Client: My target is a cupredoxin domain-containing protein from Hyphomicrobiales. How does a helical minibinder grip a site of strands and loops, where small nonpolar groups and exposed backbone lie among opposing charges?

Target sequence: MNRNRERTVTHPLPRYAGVLSLALAAALAFGGAASAEDLTTYSLTLKNHRFTPAEIHVPTGKAFLVSVKNLDDTADEFDMHAPAIEKVIAPGGEGTVRIRPLGPGRFPFTGEYHADTAQGVIVSE

Starting binder: DEEEYREMKDLLREISQAFYNAYKANGGDGAATRRAYDAFLRWFDRAQEELRRYRRRLRREREAQ

A model of the two together, with the target as the first chain:
Amino acid sequence: MNRNRERTVTHPLPRYAGVLSLALAAALAFGGAASAEDLTTYSLTLKNHRFTPAEIHVPTGKAFLVSVKNLDDTADEFDMHAPAIEKVIAPGGEGTVRIRPLGPGRFPFTGEYHADTAQGVIVSE
Amino acid sequence: DEEEYREMKDLLREISQAFYNAYKANGGDGAATRRAYDAFLRWFDRAQEELRRYRRRLRREREAQ
């Protein structure tokens, strides 16, 4: 009886297996997603629990991409409340979010797990 | 529900940390090790997207009640 070798299907949510299956199906469908509408990508770096640059300027009325490269050895998040966007960025990884067209204004974002240092703002003008 | 979504998101975060720790323990700089981690990162992004779609579905179901 080698309990340490089989600790997988313990208390799974019934939908956990479905999540993995759907991820595989999404991979097959990604070919259509490659036709993204030439959106401008704004690059951020997350290092020492801080976004650089901490302020980016985007044109009003156009959707855009934000790409976050996490140089830290812990996970963090790109988190916005308005619009509601959240994405966990794996340690040493990179994540991209699509942001819908914004009206003019300032739109704060944070790294949820280090919100006192990982802060930034999108200025739409 | 929203609590379930948050628990699954936290689980994905913990999984990413475990994979990263294994990646660094195996040298981290080797091309094959990095390729394996990059493959995990692609899966991780898809898993998060499916979790967000699930959350949106739950919200629509509650609004339809």

Consultant: It has to cover the nonpolar patches while giving polar groups partners to replace the water they lose. Every structure and outcome here is computed, and none is measured.

Client: Would Y20V+R46M+Y54A leave binding unaffected?

Consultant: No, predicted binding drops sharply. Originally, binder Tyr20 rests against target Asp73 and Pro91, binder Arg46 meets target Ala27, and binder Tyr54 has no lasting contact. The variant cannot be placed reliably. Losing a ring beside proline, a good stacking partner, may contribute.

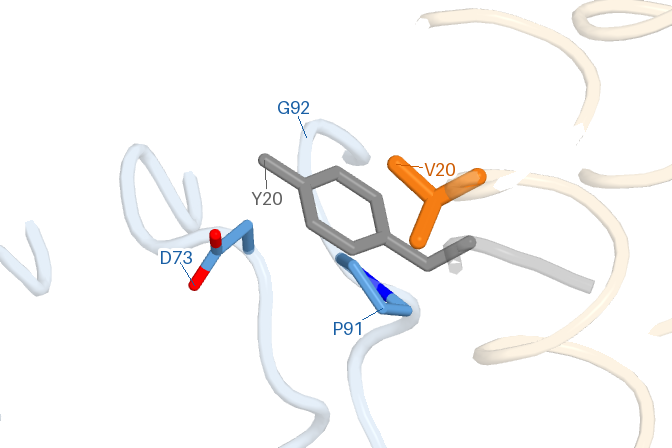
Y20V near target Asp73, Pro91 and Gly92, with the old side chain gray, the new one orange and target residues blue. Dashes in these pictures mark polar contacts in a single prediction; the discussion ignores those that don't recur across predictions.

Client: Does Y20I+F44M improve binding?

Consultant: No, it is predicted to make binding much worse. Besides Tyr20, the binder gives up Phe44, which covers target Val88 and Ala90. No dependable pose emerges, suggesting that nonpolar character alone cannot replace one or both rings.

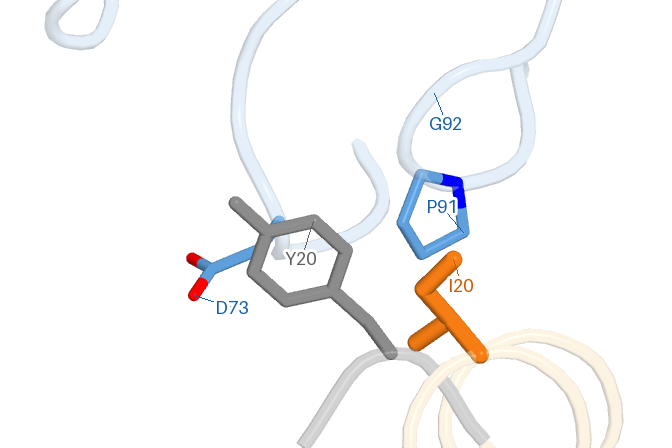
Y20I near target Asp73, Pro91 and Gly92.

Client: Does the Q17S+Y20M variant bind less well than the running best?

Consultant: Yes, far less well in the prediction, again without a trustworthy pose. In the binder's first helix, Gln17 hydrogen-bonds to the backbone of target Asp73 and Ala75. Serine may be too short for that, and methionine lacks tyrosine's flat face.

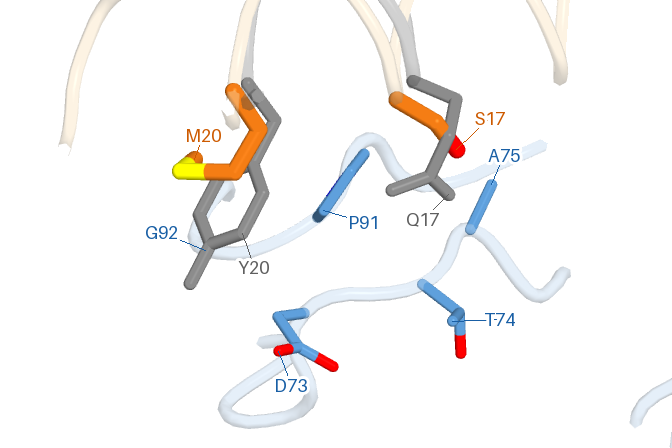
Q17S+Y20M near target Asp73, Thr74, Ala75 and Pro91.

Client: Is E4T+M8L+Y20F a favourable change?

Consultant: No, it is predicted to be unfavourable. Binder Phe20 keeps the contacts with target Asp73 and Pro91. However, binder position 4 loses its salt bridge to target Arg15, position 8 stops grazing target Val19, and binder Arg52 loses its hydrogen bond to target Glu86's backbone. The blame cannot be divided.

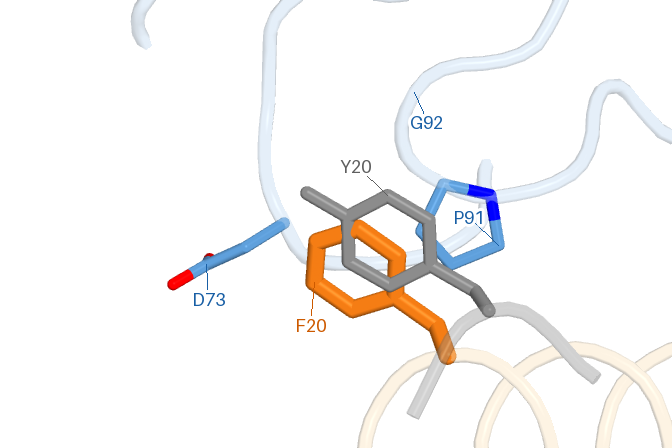
Y20F near target Asp73, Pro91 and Gly92.

Client: Would binding be unchanged by L11E+R13V?

Consultant: No, predicted binding rises, making this the running best. Binder position 11 lets go of target Tyr16, while position 13 keeps target Tyr113 and trades Ala75 for Val88. Compact valine may suit that nonpolar patch better than charged arginine, though neither replacement is isolated. The gain comes despite binder Ser16 leaving target Ala90 and binder Gln17 losing its bond to target Ala75.

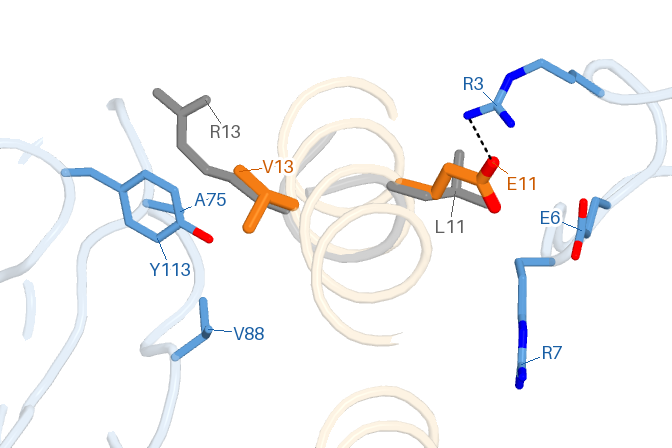
L11E+R13V with target Ala75, Val88 and Tyr113, the old binder laid onto the new pose.

Client: Does A47Q strengthen binding?

Consultant: No, it is predicted to be roughly neutral, and is not kept. The pose shifts, but neither side chain at this position in the binder's second helix holds a target contact.

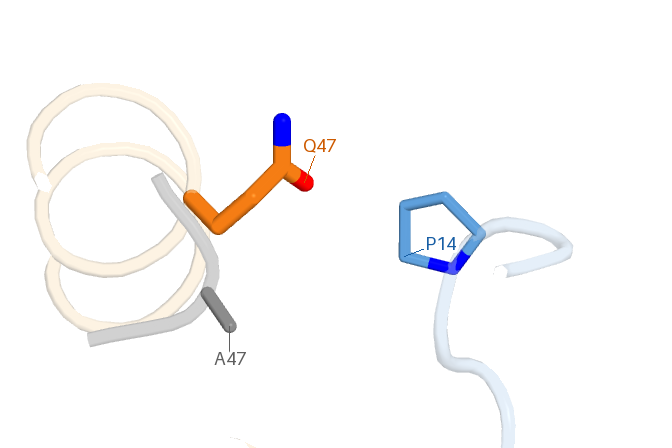
A47Q near target Pro14.

Client: Does R34S+Q48E bind less well than the running best?

Consultant: Yes, less well by prediction. Binder Glu48 retains glutamine's packing against target Lys87 and Val88 and its hydrogen bond to Val88's backbone, and adds a salt bridge to Lys87. Binder position 34 loses only a glancing touch on target Gly92. The pose moves, and these contacts do not explain the decline.

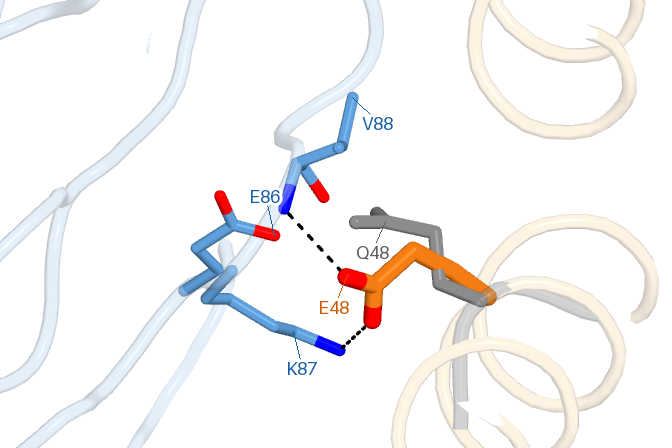
Q48E with target Glu86, Lys87 and Val88, the old binder overlaid.

Client: Is M8L+Q48E+R53A favourable?

Consultant: No, the prediction is unfavourable. Binder Glu48 again pairs with target Lys87, binder Leu8 brushes target Arg15 and Val19, and binder position 53 stays out of contact. In the shifted pose, binder Arg52 loses its bond to target Glu86's backbone, which may offset the new pairing.

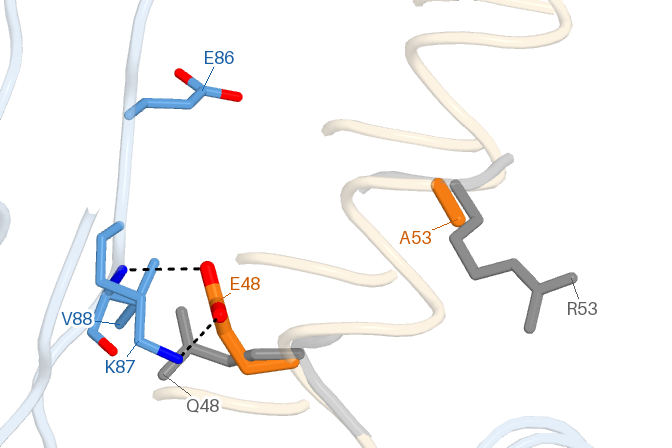
Q48E+R53A with target Glu86, Lys87 and Val88, the old binder overlaid.

Client: Is it true that D45M would leave binding unaffected?

Consultant: No, predicted binding drops. Binder Asp45 forms a salt bridge with target Lys87, whereas uncharged methionine only skims target Glu94. The pose shifts, and binder Arg52 loses its backbone bond here too. An acid appears to suit this spot.

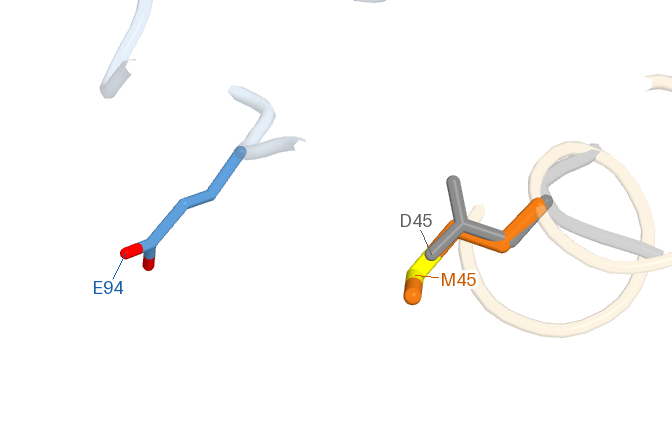
D45M near target Glu94, the old binder overlaid.

Client: Does A47Q+Q48E+R52Q improve binding?

Consultant: Yes, in the prediction, and it becomes the running best. Binder Glu48 pairs with target Lys87, while binder Gln47 makes no steady contact. Binder position 52 trades its backbone bond for packing against target Glu86, and no longer puts a positive charge beside Lys87. Relieving that repulsion may let the salt bridge pay off, which would fit the earlier Glu48 variants that keep Arg52. As the pose adjusts, binder Val13 also reaches target Ala75, and binder Phe44 reaches target Ile89.

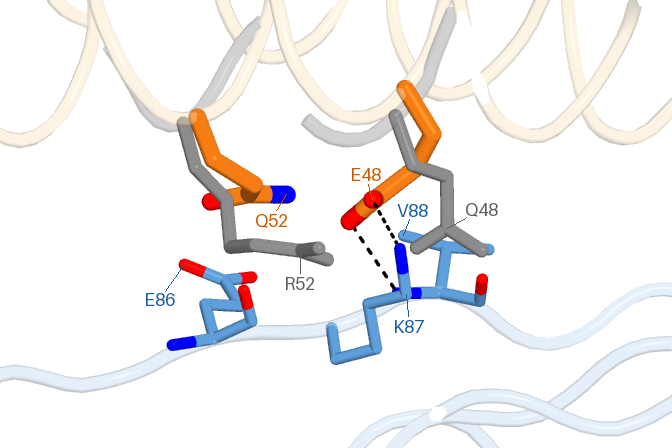
Q48E+R52Q with target Glu86, Lys87 and Val88, the old binder overlaid.

Client: Does R34G+L41F bind less well than the running best?

Consultant: Yes, far less well, as modelled. Binder Leu41 lies against target Gly93; phenylalanine also reaches target Glu94, and the pose shifts. Binder position 34 has no steady contact either way. The ring may crowd the strand, or glycine may loosen the binder's helix.

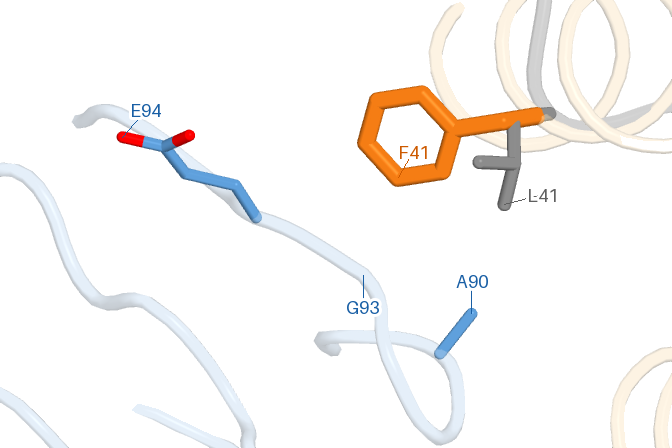
L41F with target Ala90, Gly93 and Glu94, the old binder overlaid.

Client: Would E4I+Q52H+Y54L be favourable?

Consultant: No, it is predicted to be unfavourable. Binder His52 keeps the packing on target Glu86 and adds a backbone hydrogen bond, while position 54 stays out of contact. But the pose moves, binder position 4 leaves target Val9, and binder Tyr5 stops packing against target Glu86. Those losses may outweigh the new bond.

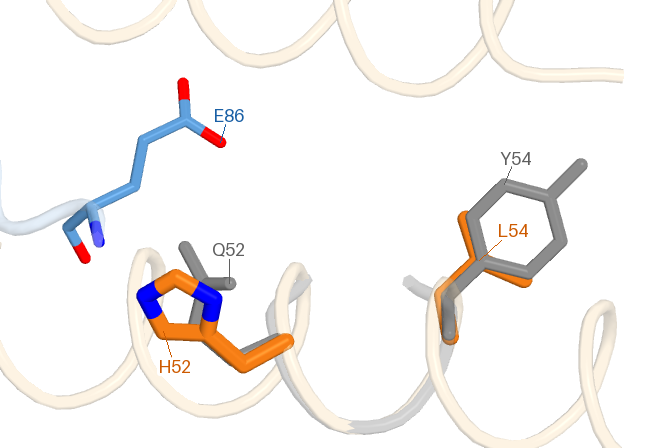
Q52H+Y54L near target Glu86, the old binder overlaid.

Client: Would D45L+E48Q leave binding as it is?

Consultant: No, predicted binding falls steeply. Both binder acids lose their salt bridges to target Lys87, although Gln48 keeps its packing and backbone bond. Binder Leu45 hardly reaches the target, and the binder's contacts with target Ala75 and Ile89 disappear. Stripping these partners from the lysine is a likely cause.

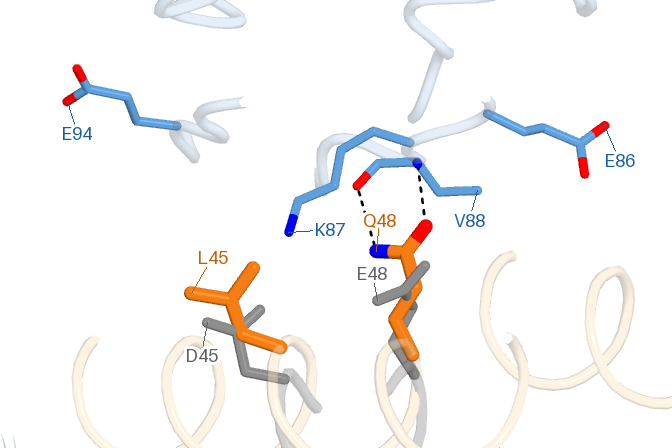
D45L+E48Q with target Glu86, Lys87, Val88 and Glu94, the old binder overlaid.

Client: Does Y20F+R34F improve binding?

Consultant: No, it is predicted to make binding worse. Binder Phe20 still meets target Asp73 and Pro91, and binder position 34 remains out of contact, so the contacts offer no explanation. Tyrosine's hydroxyl may matter, but Y20F never appears alone.

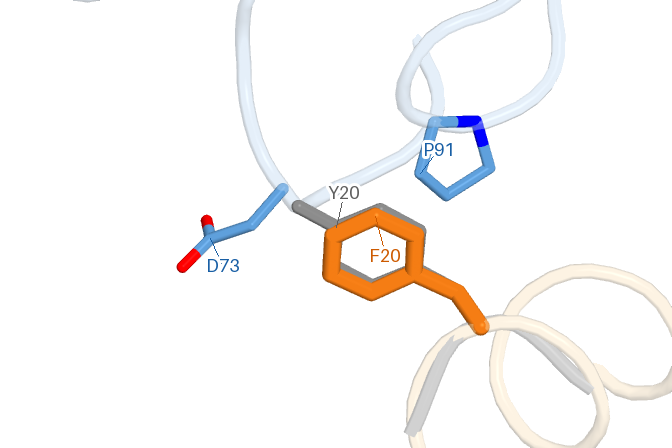
Y20F with target Asp73 and Pro91, the old binder overlaid.

Client: Does the E48N variant bind less well than the running best?

Consultant: Yes, much less well in the prediction. Binder Asn48 keeps the packing and the bond to target Val88's backbone, but loses the salt bridge to target Lys87. The pose shifts, and the binder's first helix loses packing on target Thr74 and Ala75. This lone replacement suggests that glutamate's charge, perhaps with its reach, matters greatly here.

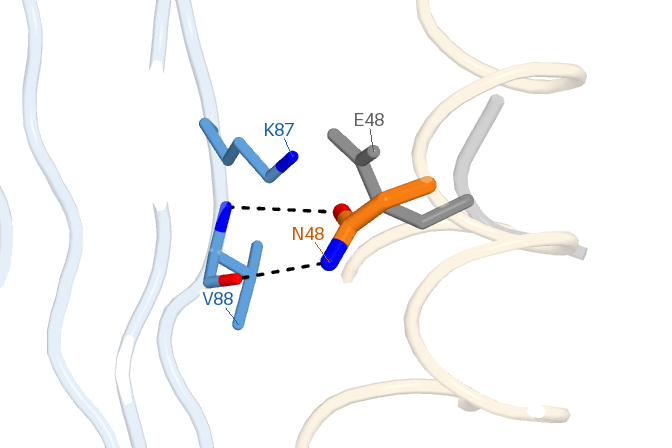
E48N with target Lys87 and Val88, the old binder overlaid.

Client: Is L41A a favourable change?

Consultant: No, it is unfavourable by prediction. Alanine loses binder Leu41's contact with target Gly93. In the shifted pose, binder Tyr37 gains hydrogen bonds to the backbone of target Gly92 and Gly93, apparently without compensating. Glycine has no side chain, so the binder probably has to supply the bulk.

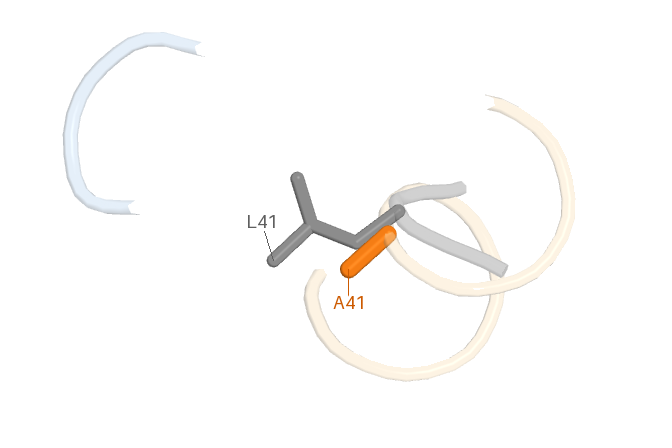
L41A with the old binder overlaid and no target residue close enough to draw.

Client: Would E2M leave binding unaffected?

Consultant: No, predicted binding rises, and this becomes the running best. Neither side chain, near the start of the binder's first helix, holds a target contact. Binder Arg55 gains packing against target Glu86, but that distant change does not clearly explain the result.

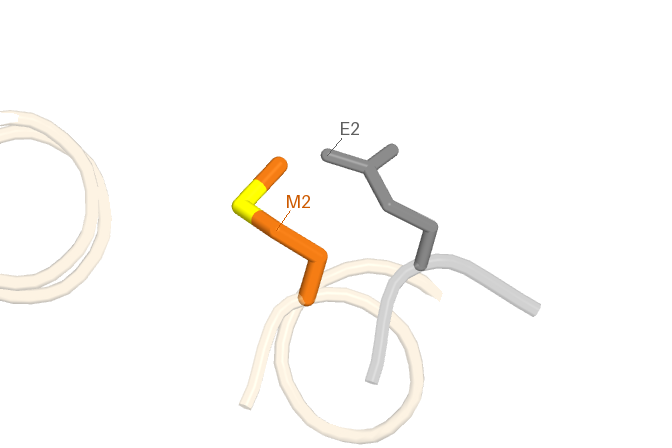
E2M, with no target residue close enough to draw.

Client: Which design is best overall?

Consultant: The one carrying E2M+L11E+R13V+A47Q+Q48E+R52Q. It is predicted to bind far better than the starting design, with a confidently modelled interface.

Final binder: DMEEYREMKDELVEISQAFYNAYKANGGDGAATRRAYDAFLRWFDRQEEELQRYRRRLRREREAQ

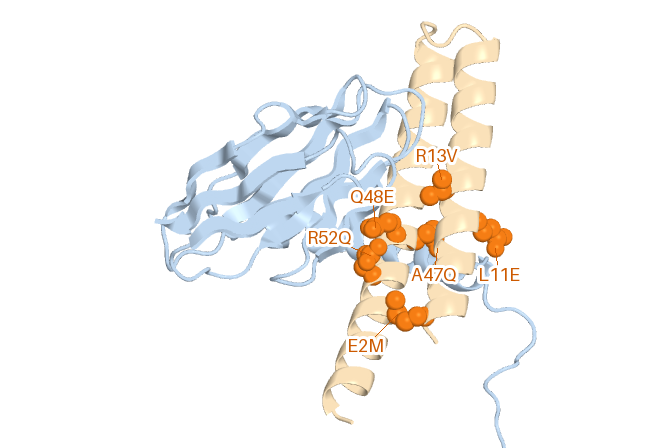
The final complex, with the target pale blue, the binder pale orange and side chains that differ from the start as orange spheres.

Client: What does this target want from a binder?

Consultant: The predictions favour acids around target Lys87: glutamate at binder position 48, which also bonds to target Val88's backbone, with neutral glutamine at 52. Aspartate at 45 is worth keeping, though its salt bridge is not seen in the final model. Nearby, binder Tyr5, Lys9 and Arg55 engage target Glu86, and Lys9 also pairs with target Glu77 and Glu112.

For packing, they favour binder Tyr20 against target Pro91, Phe44 over target Val88, Ile89 and Ala90, Leu41 against target Gly93, and Val13 beside target Ala75. Binder Gln17 and Tyr37 supply hydrogen bonds to the target's loop backbone. The evidence for Val13, Gln17, Tyr20, Phe44 and Gln52 comes from combined replacements, and Tyr5, Lys9, Tyr37 and Arg55 are never varied.

The predictions argue against removing the acids or placing positive charge near target Lys87, giving up the ring at binder position 20, or shrinking Leu41 to alanine.